The starting design is a nanobody that rests its CDR2 and CDR3 loops against a mostly helical face of its target, a response regulator transcription factor from a Chloroflexota bacterium.

Target: MEPVTVLIVDDCPAARDGIRSILKTHADIRVVGEAEDALSGLEQALRLKPRIVLMDFQMPGTDVAEATRLVKESSPGTKVLGMLVHSAHIAPALAAGADGYLMKDAGRRELCRKILETAGGF

Starting nanobody: QVQLVETGGGLVQAGGSLRLSCAASGRSISRYNMAWFRQAPGTEREFVALIFPRDAAIYADSVKGRFVISRDNDKNMAYLQMNSLKSEDTAIYYCGAPDYRILSGVLKAGGYEYWGQGTQVTVSS

Modelled complex:
Amino acid sequence: MEPVTVLIVDDCPAARDGIRSILKTHADIRVVGEAEDALSGLEQALRLKPRIVLMDFQMPGTDVAEATRLVKESSPGTKVLGMLVHSAHIAPALAAGADGYLMKDAGRRELCRKILETAGGF
Amino acid sequence: QVQLVETGGGLVQAGGSLRLSCAASGRSISRYNMAWFRQAPGTEREFVALIFPRDAAIYADSVKGRFVISRDNDKNMAYLQMNSLKSEDTAIYYCGAPDYRILSGVLKAGGYEYWGQGTQVTVSS
């Protein structure tokens, strides 16, 4: 069984480190890359074709919605999981084409569960 | 700042091929996305293709499967291979480069600060 490949897109190094630390403990998940902005995230998603992109929807100075649309159009096997701080951003993330969302304060079990659920379509 | 010069345009019959070149000087393109746009009479510049520094590419729906964008960072060049040309592809083709690495506007002319003079591509039936 192949692990679910994940690309982390978040401008905060501590957030990326925390997510990576959580995901490395789960045998069915593999982080294949990290990006610090939406442009780099889009480029890496097209190159690496991960199963899941964890996309921080709070990144400043960038069009995360446009990046999400382009990922969905240009890498159709890739699912985008929106990482959110406030529930007010749920509707905008889904409207941009995210396949799901998770609040950034969710625990490690919920993060891993949501990744596997989103990748499998279960 | 960067100077861009397009070459390779010309007259071609429908179904034919052309290869456009964009020579850059004044700045290495190696860390920047490069793009091709086109403009037919009476229209605004239309996105054609974009290539990222590590060769991932995005194409307009109208050219997918027919055009291939590429780059040679050592020569400071970008290219557009145009195959299966149609009369609708007739336009002046422009190579564009951004001032900064910003996603906003990456598929729009406004996201690009530097342009060449353009090269005419004419597709006859």

Numbering runs sequentially along each chain, not by an antibody scheme. In CDR2, Phe52 lies against target Leu39, Leu42 and Glu43, while Ile58 meets target Leu46. In CDR3, Arg101 pairs with target Asp37, Leu103 sits near target Ala67, and Leu107 covers target Leu70.

All structures and binding effects here are computed, so however plausible, they remain unmeasured predictions. Each variant is built on and compared with the template, the best design so far.

## Positions 33 and 103

What does Asn33→Gly/Leu103→Arg do?

Prediction: The variant ranks far worse and cannot be placed reliably on the target. Asn33, in CDR1, only grazes target Leu39, while Leu103 nestles among target Ala38, Leu39, Asp63 and Ala67. A charge may suit that largely nonpolar patch poorly, and glycine may loosen CDR1, but the two effects cannot be separated.

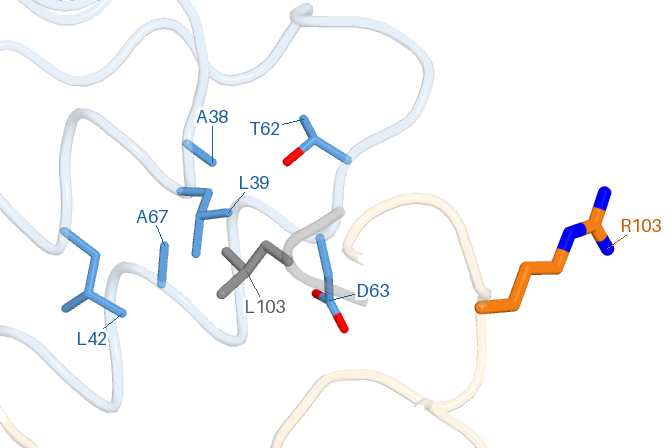
Leu103→Arg laid onto the earlier pose near target Leu39, Asp63 and Ala67, with the old side chain gray, the new orange and target residues blue. Only one of the repeated predictions is pictured each time, with dashes for its possible hydrogen bonds; only those that persist from model to model count as bonds in the text.

## Position 58

How does Ile58→Lys fare?

Prediction: It is far inferior by the score, with no dependable pose. Isoleucine offers target Leu46 a branched hydrocarbon surface, which a flexible, charged lysine probably replaces badly.

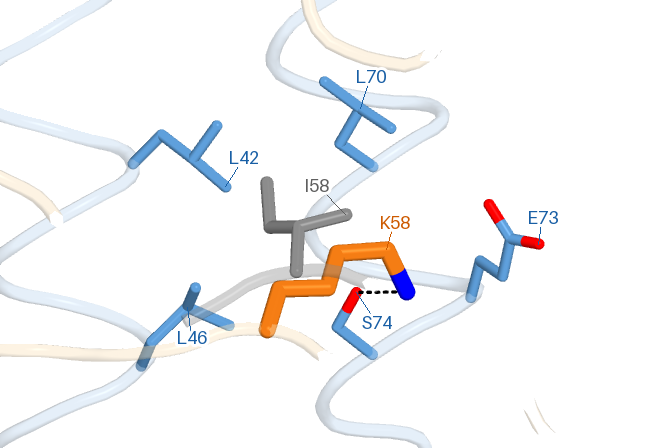
Ile58→Lys beside target Leu46, Glu73 and Ser74.

## Lysine at 52

What follows from Phe52→Lys?

Prediction: The ranking is far worse, and the pose becomes uncertain. Lysine could in principle pair with target Glu43, but the ring it replaces also covers target Leu39 and Leu42. That nonpolar cover seems to matter more.

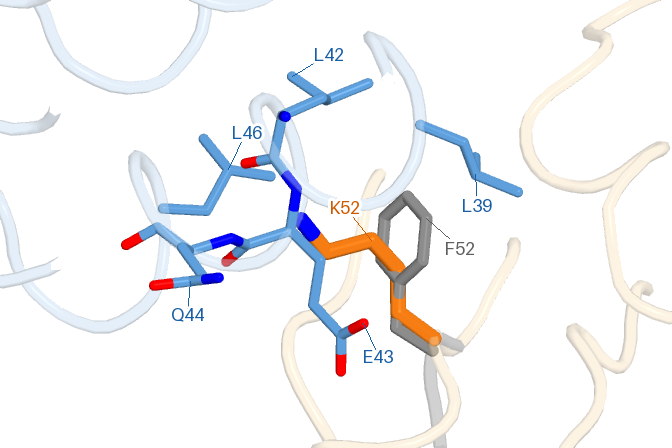
Phe52→Lys laid onto the earlier pose, near target Leu39, Leu42 and Glu43.

## Positions 52 and 102

And Phe52→Asn/Ile102→Leu?

Prediction: This pair ranks far worse, leaving no trustworthy pose. Ile102 in CDR3 merely brushes target Leu39, and leucine is its isomer. Losing the ring is the likelier cause, though this variant cannot establish that.

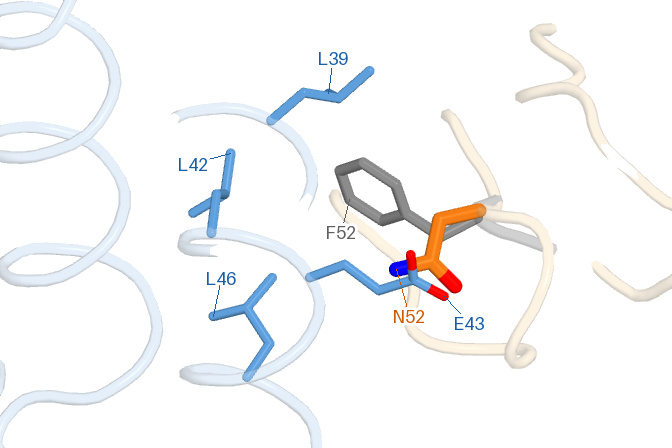
Phe52→Asn laid onto the earlier pose, near target Leu39, Leu42 and Glu43.

## Asparagine at 52

What about Phe52→Asn alone?

Prediction: Again the result is far inferior, without a reliable pose, so this substitution is enough to do the damage. A short polar amide presumably cannot span the target leucines as phenylalanine does.

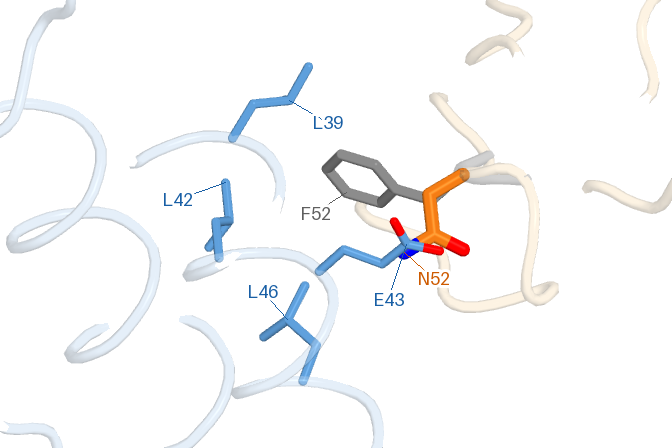
Phe52→Asn by itself, laid onto the earlier pose beside target Leu39, Leu42 and Glu43.

## Position 101

What happens with Arg101→Tyr?

Prediction: It ranks about level, and the template stays. Tyrosine keeps the contact with target Leu39 but gives up the salt bridge to target Asp37. Meanwhile, binder Arg54 gains a salt bridge and Ala56 a backbone hydrogen bond, both to target Glu43. Either these compensate or the original bridge contributes little.

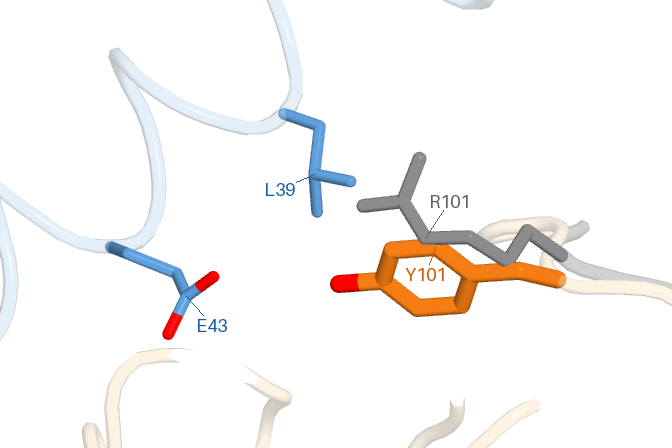
Arg101→Tyr near target Leu39 and Glu43, with the old binder laid onto the new pose.

## Tyrosine at 52

How does Phe52→Tyr compare?

Prediction: By the score it is far inferior, and its placement is unreliable. Tyrosine keeps the ring and adds only a hydroxyl, so aromaticity is apparently not enough. The site by target Leu39 and Leu42 may lack room or a partner for that polar group.

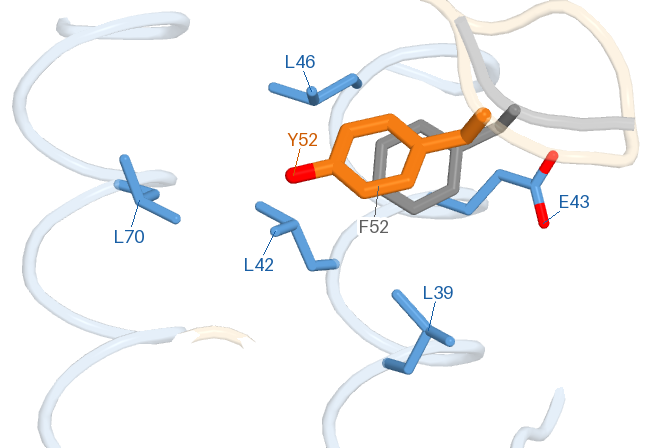
Phe52→Tyr among target Leu39, Leu42, Glu43 and Leu46.

## Tyrosine at 54

What is the effect of Arg54→Tyr?

Prediction: The variant ranks worse, with no convincing pose. Arg54 in CDR2 makes a backbone hydrogen bond to target Glu43 and leans on target Arg47, despite their like charges. Tyrosine removes that repulsion, but its bulky ring may sit awkwardly here.

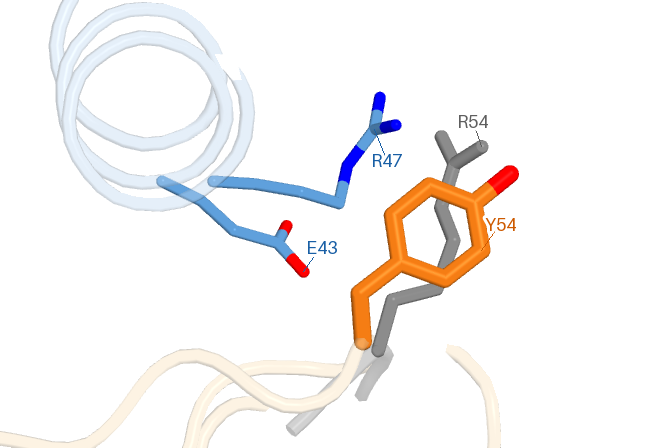
Arg54→Tyr beside target Glu43 and Arg47.

## Position 103

Where does Leu103→Ile land?

Prediction: It ranks about the same and is not kept. Isoleucine retains the contacts with target Ala38, Leu39, Asp63 and Ala67 and adds target Glu66. The patch appears to accept either branched hydrocarbon.

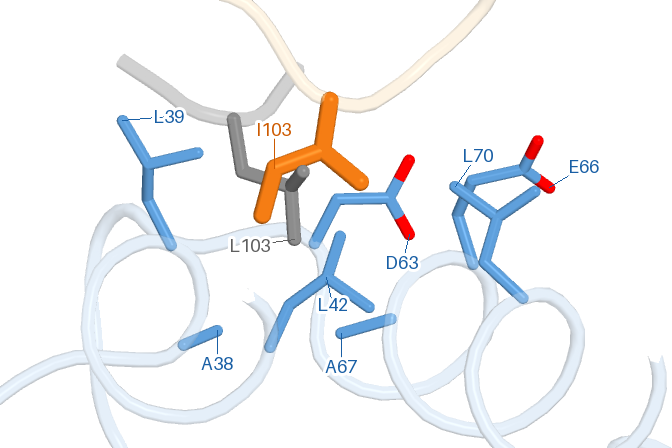
Leu103→Ile among target Ala38, Leu39, Asp63, Glu66 and Ala67.

## Position 56

What comes of Ala56→Leu?

Prediction: A far worse ranking results, and no pose is credible. Ala56 in CDR2 only skims target Glu43 and Leu46. Light contact need not mean spare room, and leucine may push the loop off the helix.

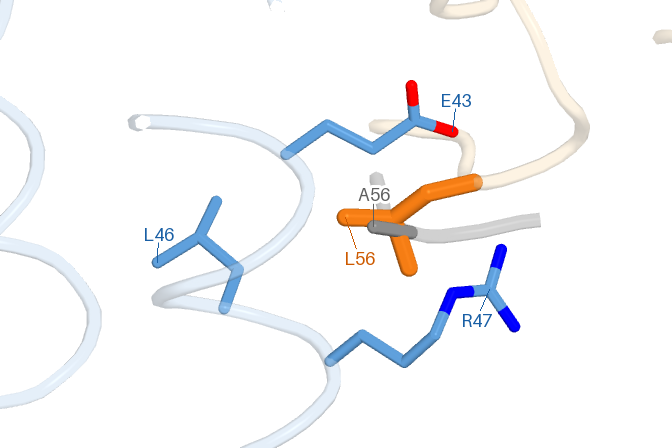
Ala56→Leu near target Glu43, Leu46 and Arg47.

## Position 104

How does Ser104→Arg rank?

Prediction: It ranks better and becomes the template. Serine in this CDR3 position just reaches target Asp63, and arginine lightly touches both that residue and target Glu66. No salt bridge appears, but a positive charge plausibly suits these acidic neighbors. Binder Val106 also gains contact with target Leu70, and Arg54 is no longer close to the like charge of target Arg47.

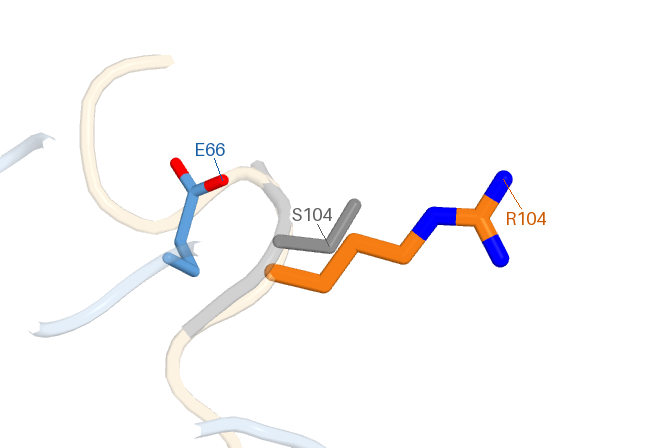
Ser104→Arg near target Glu66, with the old binder laid onto the new pose.

## Position 100

What does Tyr100→Lys bring?

Prediction: The variant is superior by the score, so Lys100 joins Arg104 in the template. Neither side chain holds a steady target contact here, which suggests an indirect effect through CDR3 shape or overall charge. Nearby, binder Arg101 engages target Asp37 and Leu39, and Leu103 regains target Ala38, while Val106 leaves target Leu70.

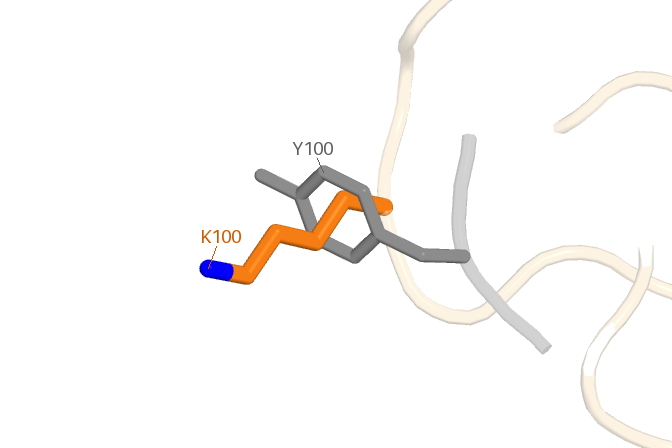
Tyr100→Lys, with no target residue close enough to draw.

## Position 107

What happens with Leu107→Lys?

Prediction: The ranking is essentially unchanged, as is the template. Lysine trades leucine's contact with target Leu70 for a salt bridge to target Glu73. Binder Leu103 and Val106 take over Leu70, but Arg101 loses target Asp37 and Leu39. Gains and losses appear to cancel.

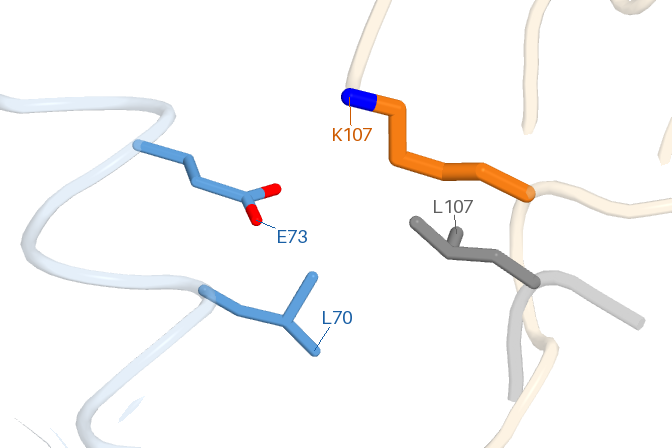
Leu107→Lys beside target Leu70 and Glu73.

## Position 33

How does Asn33→Ser fare?

Prediction: It ranks far worse. Serine loses only a faint touch on target Leu39, yet binder Arg54, Asp55 and Ala56 all lose their backbone hydrogen bonds to target Glu43. Asn33 may therefore help position CDR2, which would also fit the poor result with glycine.

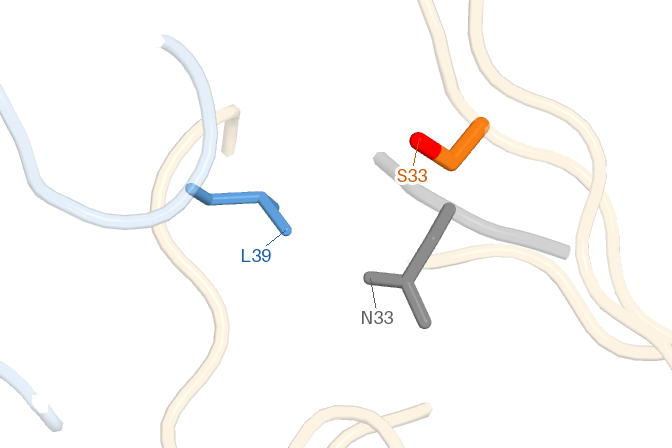
Asn33→Ser near target Leu39.

## Asparagine at 54

What follows from Arg54→Asn?

Prediction: The score treats it as roughly equal, and Arg54 stays. Asparagine hydrogen-bonds to the backbone of target Glu43, and its own backbone bonds to target Arg47, with no charge repulsion. Binder Arg101 gains a salt bridge to Glu43, but Asp55 and Ala56 lose their backbone bonds to it. One polar network seems to replace another.

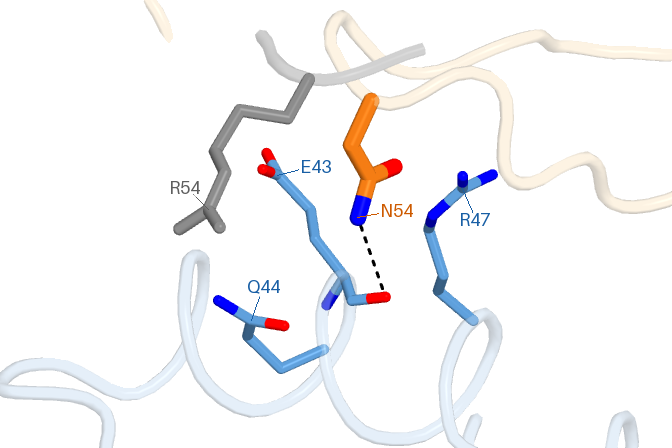
Arg54→Asn beside target Glu43, Gln44 and Arg47.

## Positions 98 and 107

What does Pro98→Arg/Leu107→Lys do?

Prediction: The pair ranks better and is carried forward. Lys107 forms the salt bridge to target Glu73 while keeping contact with target Leu70. Binder Ile58 reaches target Ser74, and Arg101 loses target Asp37 and Leu39. Position 98 in CDR3 has no steady target contact before or after. Since Leu107→Lys alone is neutral, Arg98 probably contributes through loop shape or charge, though it is never tested alone.

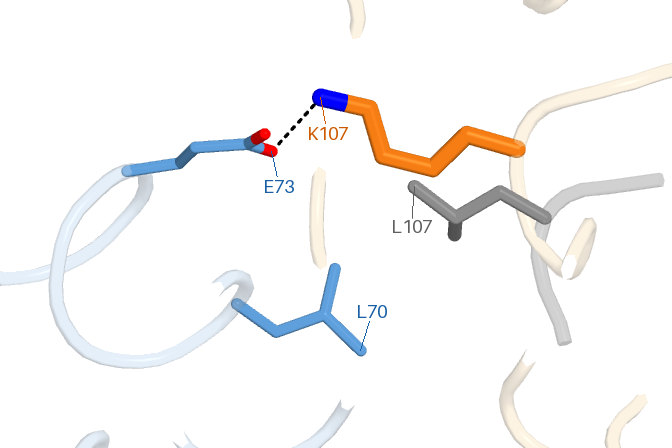
Leu107→Lys from the paired variant, beside target Leu70 and Glu73.

## What this target wants

The best design carries Pro98→Arg/Tyr100→Lys/Ser104→Arg/Leu107→Lys. It ranks far better than the start, with moderate confidence in its predicted interface.

Final nanobody: QVQLVETGGGLVQAGGSLRLSCAASGRSISRYNMAWFRQAPGTEREFVALIFPRDAAIYADSVKGRFVISRDNDKNMAYLQMNSLKSEDTAIYYCGARDKRILRGVKKAGGYEYWGQGTQVTVSS

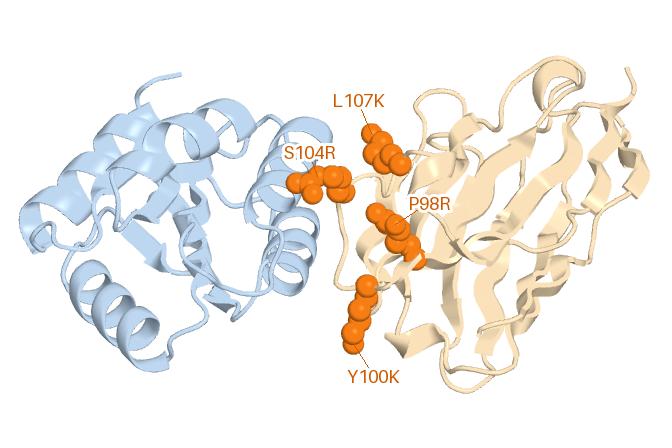
The final complex, with the target pale blue, the binder pale orange and side chains that differ from the start as orange spheres.

The predictions favor a closely fitted CDR2: phenylalanine at 52 against target Leu39 and Leu42, isoleucine at 58 against target Leu46, and a small alanine at 56. The backbone of binder residues 54 to 56 hydrogen-bonds to target Glu43, apparently supported by Asn33. Position 54 accepts arginine or asparagine.

In CDR3, they favor leucine or isoleucine at 103 near target Ala67, with positive charge around it. Binder Arg104 ends up against target Glu66 and Lys100 against target Leu39, while Lys107, in combination with Arg98, pairs with target Glu73. The salt bridge from binder Arg101 appears dispensable.

On the same computed evidence, avoid polar groups at binder position 52, even a hydroxyl, as well as charge at 58, added bulk at 56, tyrosine at 54 and a smaller side chain at 33.